The starting design was a 68-residue minibinder against a peptidase from Bacteroidota.

Target sequence: MLQATIKSLPNEDISILIKVPNSGTMYLCDCGEASLLTVKEAQSISALFISHTHIDHFSNFDGIFRHQIGSGEKVVICGPENIQQQVQSRLQSYTWNLVDENAIEYEIREIISPKEIKVYTIKPPLWNLTWVKNQDFLYEDQFLDVECTVLDHKTNSIAYLFKEKDSITFKENASLFKRGKWIGALKAAFEENDADQNIEIEGINHRAGDLFHLLLRTEGYKLGVIMDHAAQEENYIKIRTVFKEADLVYIETFYKDTDREFAKINYHSFASASGKIMQESKVKEAVPIHFSRRYTESDIAEIETAFYEAFRSDEV

Starting binder sequence: LPESLRRLLASVDPESEKILRKMIRLTKRAQRVNAEAAERILALHREKLAERGVTVPDEAGRWLLEKD

Backbone model:
């Protein structure tokens, strides 16, 4: 299942690394200053998911692309409205006279809404934006799909849901046949619900539907990342809908409950509010993230205490 | 619950018992997904208990931070 790691210390900006098990593929949620993010990890990021472009969520974008340029890879960048211009401006602020167009390609996905995504490409040395297409989905690859919602933080702040693809495996007692290419054929028939396909195993023909009982479909892991957002009902309607029954959600919890007036003024969340919306969304597990730099370790423990007090496993 | 925690719960005043039960529940809740949060929650509540003259045994602290 997907593995998330917070790459920032509590007194740093925010960056969350998502790793696919048994793969070199990684994703990054926000590019804040994060001392725990390694050069090798930065080089392995295939897609970035930017919530918004406040400095503490975008300041380390340079630290990412400087380790990727020269790889010849294609890297996806997802972000809010205007992300393509902000990425371009950052890249164009440097001198690129020794770099050609084969050094890297960025595909930038501007989120207008969850169903309206504008796609651009950008390449060195001039970093001109080229519009490619519009699409009605955010991101997919062989491992996962990513959905989003647009939250209010006095600017658009994108929350992301990472949905690992369903897996098809044999049940524990299903090892009655020798391994062969029939395994792939049977799994493909099961995926497509093609029960009438002929499957040859050890010289004997089988109807695929007669073998489906050997297979187990496991629902893909759902991992949510909710960065800066106002603690308000307009956001909570979207959170309850998109993150309903997610397996794990990381959620911004910037303030202590005693500082809730600062949360209101700054369009942030606070300990019990973040805990409560996770409970109401019926998420299985939740993690408070992104604490104000004003707080001590003891203050952070108070935030976490109030968060988990509000995030109960049941509503009794 | 380990015997050291059962004995402690049985031997303390009602307010310290509330703090202990909260510590146990929230530390175990956090430990499922966030080991660093579990450590901070445990440390905070041990400090509150120490101010009340209640010492959480080191063995009990280790048990609270173990994964299920």
């Amino acid at each position: 299942m997907l593995q998330a790691t917070i790459k920032s210390l509590p007194n740093e900006d925010i960056s969350i690394l998502i790793k696919v098990p048994n793969s070199g593929t990684m994703y990054l949620c926000d590019c804040g200053e994060a001392s725990l993010l390694t050069v090798k990890e930065a080089q392995s990021i295939s897609a970035l998911f930017i919530s918004h472009t406040h400095i503490d969520h975008f300041s380390n974008f340079d630290g990412i692309f400087r380790h990727q340029i020269g790889s010849g890879e294609k890297v996806v960048i997802c972000g809010p409205e205007n992300i393509q211009q902000q990425v371009q401006s950052r890249l164009q602020s440097y001198t690129w006279n020794l770099v050609d167009e084969n050094a890297i390609e960025y595909e930038i996905r501007e989120i207008i809404s969850p169903k309206e995504i504008k796609v651009y490409t950008i390449k060195p040395p001039l970093w001109n934006l080229t519009w490619v297409k519009n699409q009605d989905f955010l991101y997919e690859d062989q491992f996962l799909d990513v959905e989003c919602t647009v939250l209010d933080h006095k600017t658009n702040s994108i929350a992301y849901l990472f949905k690992e693809k369903d897996s098809i495996t044999f049940k524990e007692n299903a090892s009655l046949f020798k391994r062969g290419k029939w395994i792939g054929a049977l799994k493909a028939a099961f995926e497509e619900n093609d029960a009438d396909q002929n499957i040859e195993i050890e010289g004997i023909n089988h109807r695929a539907g007669d073998l489906f009982h050997l297979l187990l479909r496991t629902e893909g892991y759902k991992l949510g990342v909710i960065m800066d957002h106002a603690a308000q009902e307009e956001n909570y309607i979207k959170i309850r809908t998109v993150f309903k029954e997610a397996d794990l959600v990381y959620i911004e919890t910037f303030y202590k409950d005693t500082d809730r007036e600062f949360a209101k003024i700054n369009y942030h969340s606070f300990a019990s509010a973040s805990g409560k919306i996770m409970q109401e969304s019926k998420v299985k597990e939740a993690v408070p993230i992104h604490f104000s730099r004003r707080y001590t370790e003891s203050d952070i423990a108070e935030i976490e205490t109030a968060f988990y007090e509000a995030f109960r496993s049941d509503e009794v | 619950l380990p015997e050291s925690l059962r004995r402690l719960l049985a031997s303390v005043d009602p307010e310290s018992e509330k703090i202990l039960r909260k510590m146990i529940r929230l530390t175990k809740r956090a430990q499922r997904v966030n080991a660093e949060a579990a450590e901070r929650i445990l440390a905070l509540h041990r400090e509150k208990l120490a101010e009340r003259g209640v010492t959480v045994p080191d063995e009990a602290g280790r048990w609270l931070l173990e994964k299920d």

All structures and changes in binding described here were computed, not measured in the lab.

The binder lay with its second and third helices against an acidic helix near the target's C-terminus and a neighbouring strand. From helix 2, binder residues K22, L26 and A30 covered target residues T305, Y308 and E309, while R29 and R32 formed salt bridges with the target's E285. The binder's V33 and N34, at the turn between the helices, rested on the strand around target V287. From helix 3, binder residues A37, R40, I41, L44 and H45 met the target stretch from I300 to T305.

Each design was made from the best one so far, called the reference, and compared with it.

## A37P

The binder's A37, early in helix 3, sat against the target's E304. Swapping it for proline reduced predicted binding, and the reference stayed as it was. The variant could not be placed on the target with confidence. Proline lacks a backbone NH and adds a rigid ring, which may have distorted the helix where it approached the target.

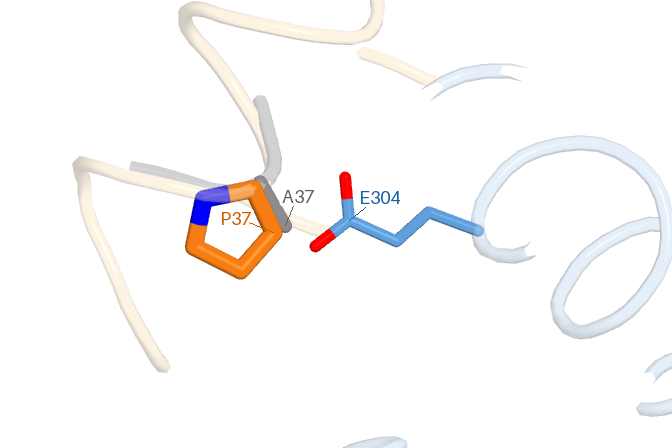
The A37P swap beside target E304, with the old side chain in gray, the new one in orange and target residues in blue. These views use one predicted model apiece and draw its polar contacts as dashes; only those that persist from model to model count as bonds in the text.

## R40K

In helix 3, the binder's R40 lay along target I300 and A301 and made a salt bridge with E304. With lysine in its place, computed binding went down sharply, and the swap was dropped. No reliable binding pose emerged. Since lysine kept the positive charge, the position probably depended on arginine's longer reach and its flat guanidinium group, which can engage both oxygens of a carboxylate.

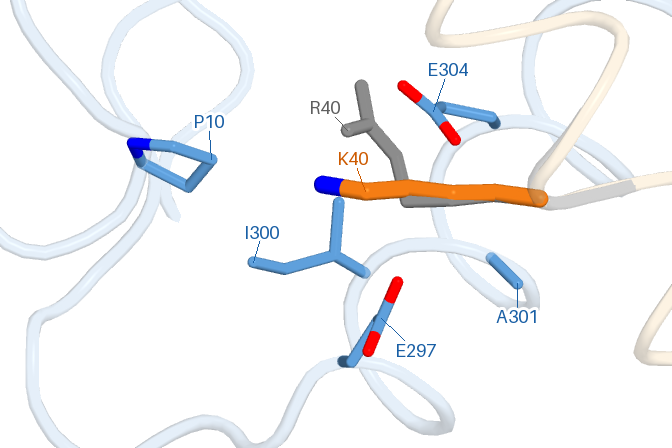
R40K laid onto the reference pose, with target P10, E297, I300, A301 and E304.

## V33A

V33, at the end of the binder's helix 2, touched target L248, E285 and V287. Trimming it to alanine was predicted to improve binding, and this design became the reference.

A33 touched only E285. Elsewhere in the binder, N34 gained a hydrogen bond to target Y308, and R29 lost its contact with that ring. The branched valine may have held the turn slightly away from the target, so that a smaller side chain let its neighbours settle better.

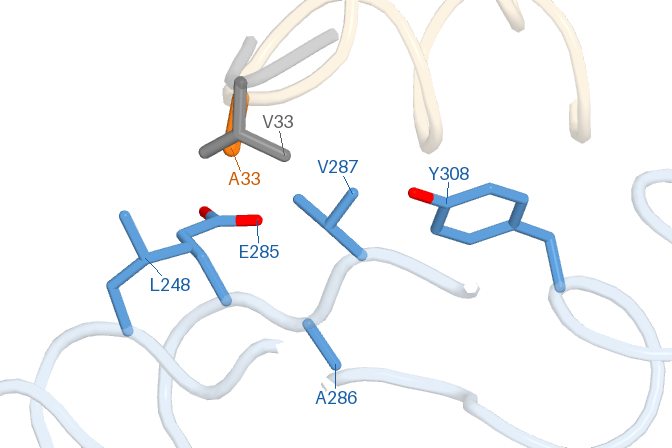
The V33A swap with target L248, E285, A286, V287 and Y308.

## R29W

In the new reference, R29 of binder helix 2 formed a salt bridge with target E285, hydrogen-bonded to the backbone of K284 and leaned on F311. The modelled interaction got stronger when it was swapped for tryptophan, and R29W was carried forward.

W29 lay against target R312, E315 and V316 and made a hydrogen bond to E315. The binder's R32 changed its salt-bridge partner from E285 to E315, which also brought it near the like-charged target R312. The broad indole probably covered the end of the target helix well enough to outweigh that repulsion and the lost bridges to E285.

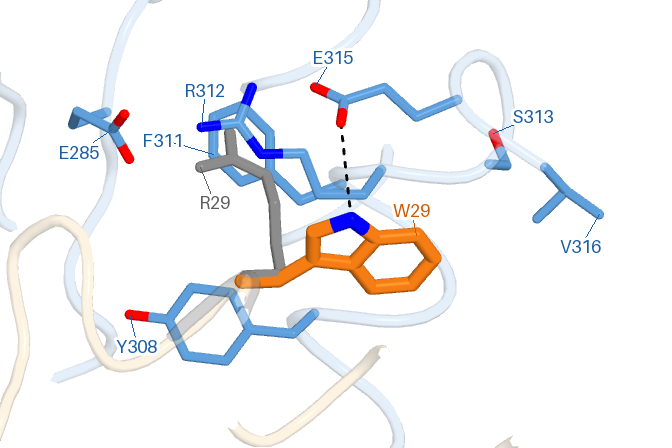
The R29W swap with target E285, Y308, F311, R312, S313, E315 and V316.

## A33H

This design put histidine in place of the binder's A33, whose only partner was target E285. The predicted effect was strongly negative, so alanine stayed. The prediction gave no dependable pose. Together with the earlier gain from shortening valine, this suggested that the end of helix 2 had little room for a side chain, least of all a ring.

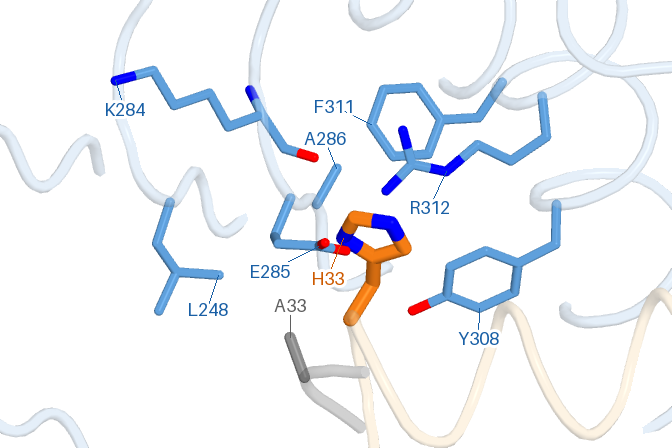
A33H laid onto the reference pose, with target L248, K284, E285, A286, Y308, F311 and R312.

## E47R

E47, further along the binder's helix 3, had no consistent contact with the target. Reversing its charge with arginine improved predicted binding, and the swap joined the reference.

R47 reached target S298 and formed a hydrogen bond, extending the interface toward the start of the target helix. That region also carried E297 and E302, so replacing a negative charge with a positive one probably helped as well, although no salt bridge appeared.

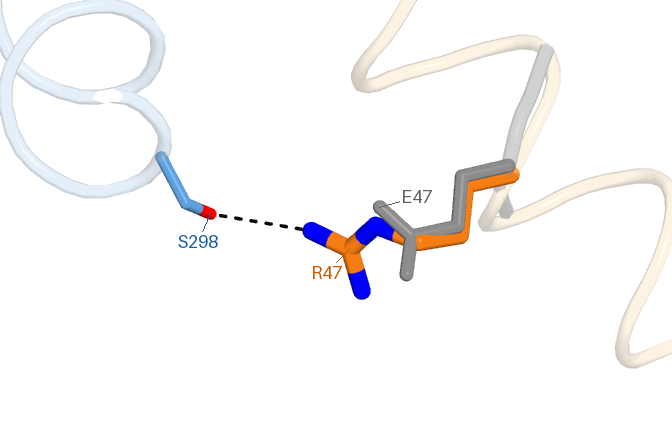
The E47R swap with target S298.

## L44V

The binder's L44, in helix 3, rested on target A301 and E302. Valine here was predicted to impair binding and was not kept.

V44 still touched A301 but no longer E302, and the adjacent binder residue H45 lost its contact with target T305. Valine is shorter than leucine and less favourable in a helix, and it likely left this part of the interface more loosely filled.

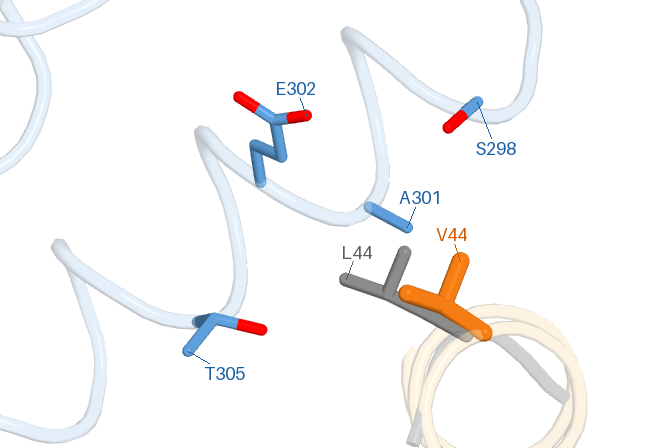
The L44V swap with target S298, A301, E302 and T305.

## N34K

N34, in the loop between the two binder helices, touched target V287 and hydrogen-bonded to Y308. Computed binding went down with lysine, leaving the reference unchanged.

K34 stayed against V287 but made no bond to Y308, and the binder's A33 came away from target E285. A long, charged side chain may have been hard to accommodate beside the nonpolar V287, where it found no salt bridge to offset the cost.

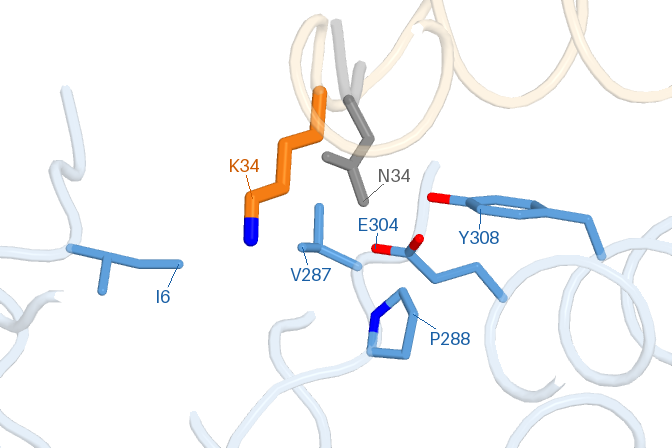
The N34K swap with target I6, V287, P288, E304 and Y308.

## L26K

In the middle of helix 2, the binder's L26 contacted target T305, Y308 and E309. A swap to lysine greatly reduced predicted binding and was discarded. The binder's placement became uncertain. Although E309 offered an opposite charge nearby, this position faced directly into the interface, where partly burying a long, charged side chain was probably costly.

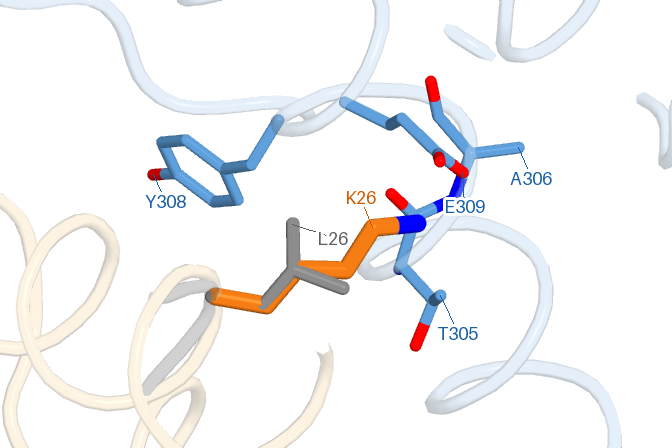
L26K laid onto the reference pose, with target T305, A306, Y308 and E309.

## A37S

Serine was tried in place of the binder's A37, the helix 3 residue lying against target E304. The modelled interaction got much weaker, and alanine was retained. No convincing pose was found, so contacts could not explain why one added hydroxyl mattered so much. Serine is more polar than alanine and, like proline, less suited to a helix, so the spot may have needed a small, nonpolar helix former.

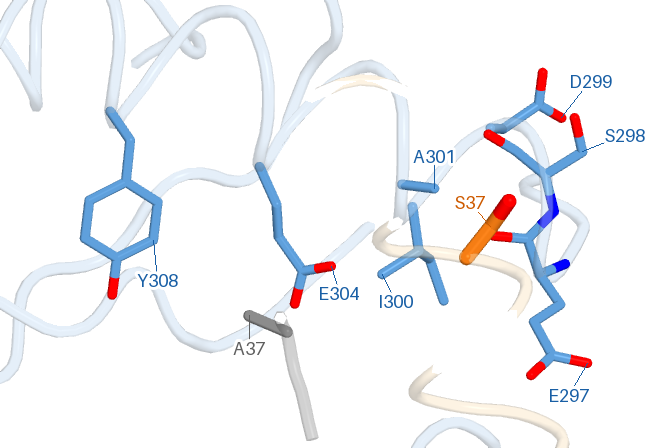
A37S laid onto the reference pose, with target E297, S298, D299, I300, A301, E304 and Y308.

## A30R/L44H

This design changed both binder helices: A30 in helix 2 had sat on target Y308, and L44 in helix 3 on A301 and E302. Together the swaps had a large negative predicted effect, and neither was adopted.

The complex could not be modelled with confidence. Arginine may have been too large for the space over Y308, and histidine may have been a poor substitute for leucine's nonpolar surface. Neither was tried alone, so the loss could not be assigned to one of them.

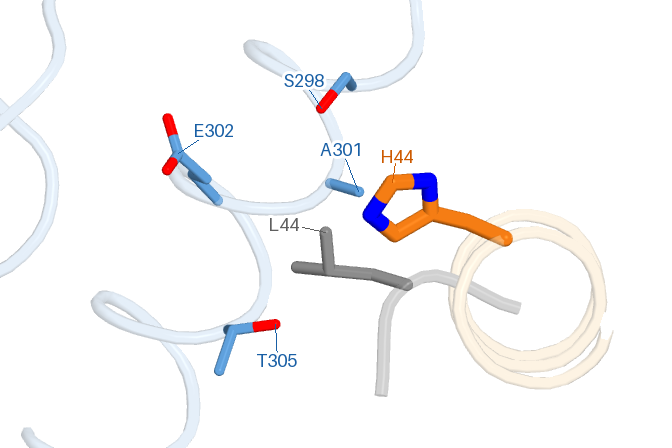
The L44H swap of this design, with target S298, A301, E302 and T305.

## L26F/R47W

Two aromatic residues were introduced at once, replacing the binder's L26, which touched target T305, Y308 and E309, and its R47, which hydrogen-bonded to S298. Computed binding fell steeply, and the reference kept both residues.

The variant had no well-defined pose. Phenylalanine could have crowded the target helix, while tryptophan removed a positive charge from beside an acidic surface. Either or both may have been responsible.

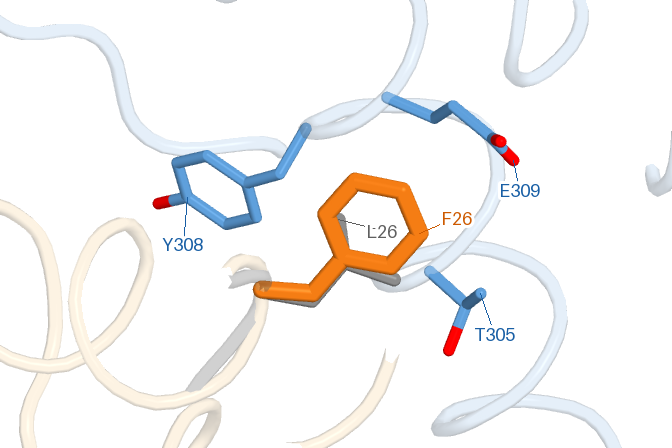
The L26F swap of this design laid onto the reference pose, with target T305, Y308 and E309.

## I41V

The binder's I41, in helix 3, leaned on target E304. Valine, just one carbon smaller, was predicted to impair binding severely and was rejected.

V41 had no lasting contact with the target, and over in helix 2 the binder's L26 lost touch with target T305. An effect on both helices suggested that isoleucine helped seat the binder as a whole, beyond supplying its own contact.

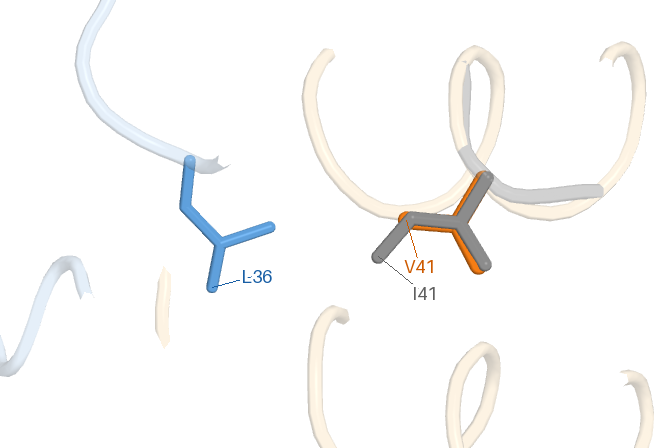
The I41V swap, with the old binder laid onto the new pose and target L36 drawn.

## L26A/N34S

Two binder side chains were shortened together: L26, lying on target T305, Y308 and E309, and loop residue N34, which touched V287 and hydrogen-bonded to Y308. Predicted binding was improved, and the double swap became the reference.

A26 touched only T305, and S34 kept V287 without the bond to Y308. The binder's K22 traded its salt bridge with target E309 for packing against T305 and E309, while R25 took over as the bridging partner. Binder W29 no longer packed against target E315, nor A33 against E285.

Less bulk may have let helix 2 settle differently on the target, though neither swap could be credited separately. This design and N34K both lacked the Y308 hydrogen bond and the A33 contact, so those losses alone were unlikely to explain the lysine result.

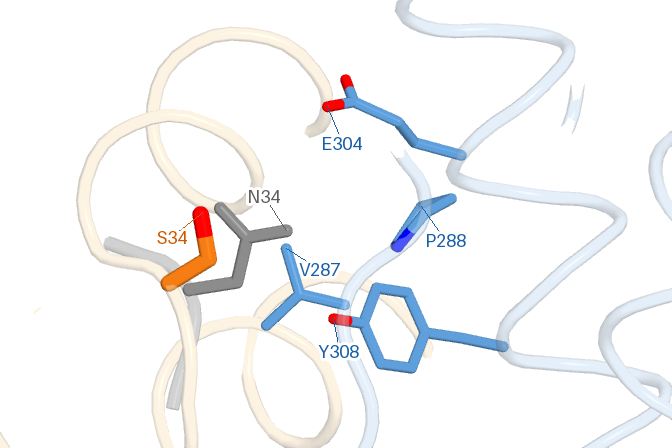
The N34S swap of this design, with target V287, P288, E304 and Y308.

## K22H

K22 of binder helix 2 now lay along target T305 and E309. Swapping it for histidine made the modelled interaction far weaker, so lysine remained.

H22 only grazed E309, and the binder's R25 lost its salt bridge to that residue. Histidine is shorter, stiffer and mostly uncharged at neutral pH, and it probably could not hold this end of the helix against the acidic surface.

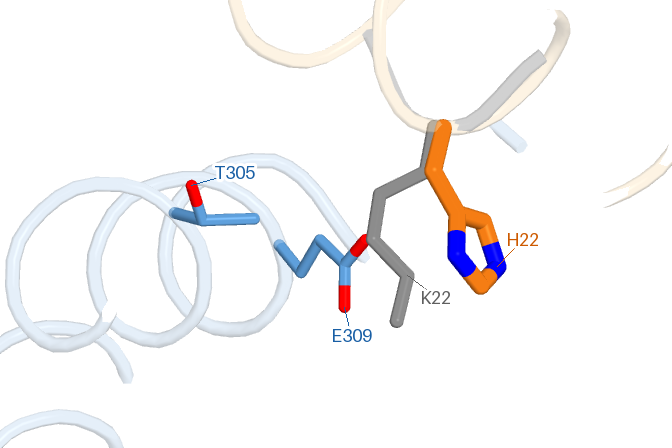
The K22H swap with target T305 and E309.

## I41F

Phenylalanine replaced the binder's I41, the helix 3 residue resting on target E304. The predicted effect was heavily negative, and the swap was not taken up. No trustworthy pose was obtained. With both a smaller and a larger nonpolar residue faring badly, the position appeared to require isoleucine's particular size and shape.

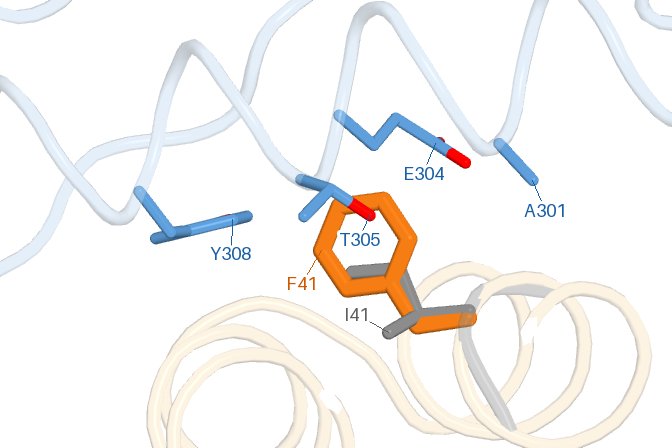
I41F laid onto the reference pose, with target A301, E304, T305 and Y308.

## The final design

The best design overall carried L26A/R29W/V33A/N34S/E47R. Its predicted binding was greatly improved over the start, and its interface was modelled with confidence.

Final binder sequence: LPESLRRLLASVDPESEKILRKMIRATKWAQRASAEAAERILALHRRKLAERGVTVPDEAGRWLLEKD

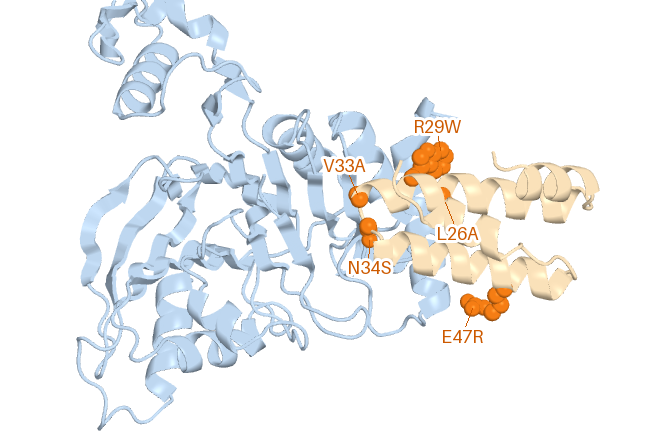
The final complex, with the target in pale blue, the binder in pale orange and the side chains that differ from the start as orange spheres.

## What the predictions favored

The predictions favored a binder that followed the target helix from E297 to V316, with long, positive side chains along its acidic surface. Binder R40 bridged to E304, R47 bonded to S298, and K22 and R25 met E309. Tryptophan at binder position 29 covered the target from Y308 to V316 and, along with R32, engaged E315.

Close to the target, small binder residues were preferred: alanine at 33 near the strand and at 37 against E304, and the combination of A26 over T305 with S34 on V287. A30 remained over Y308, though it was never varied alone. Helix 3 was best served by closely fitted aliphatic residues, with I41 on target E304 and L44 on A301 and E302.

The swaps to avoid, by these predictions, were lysine at binder positions 26, 34 or 40, histidine at 22 or 33, proline or serine at 37, valine at 41 or 44, and phenylalanine at 41. A30R/L44H and L26F/R47W were disfavored as pairs. Even the conservative-looking R40K, A37S and I41V brought large predicted losses, which suggested that this target demanded exact side-chain shape as well as suitable charge.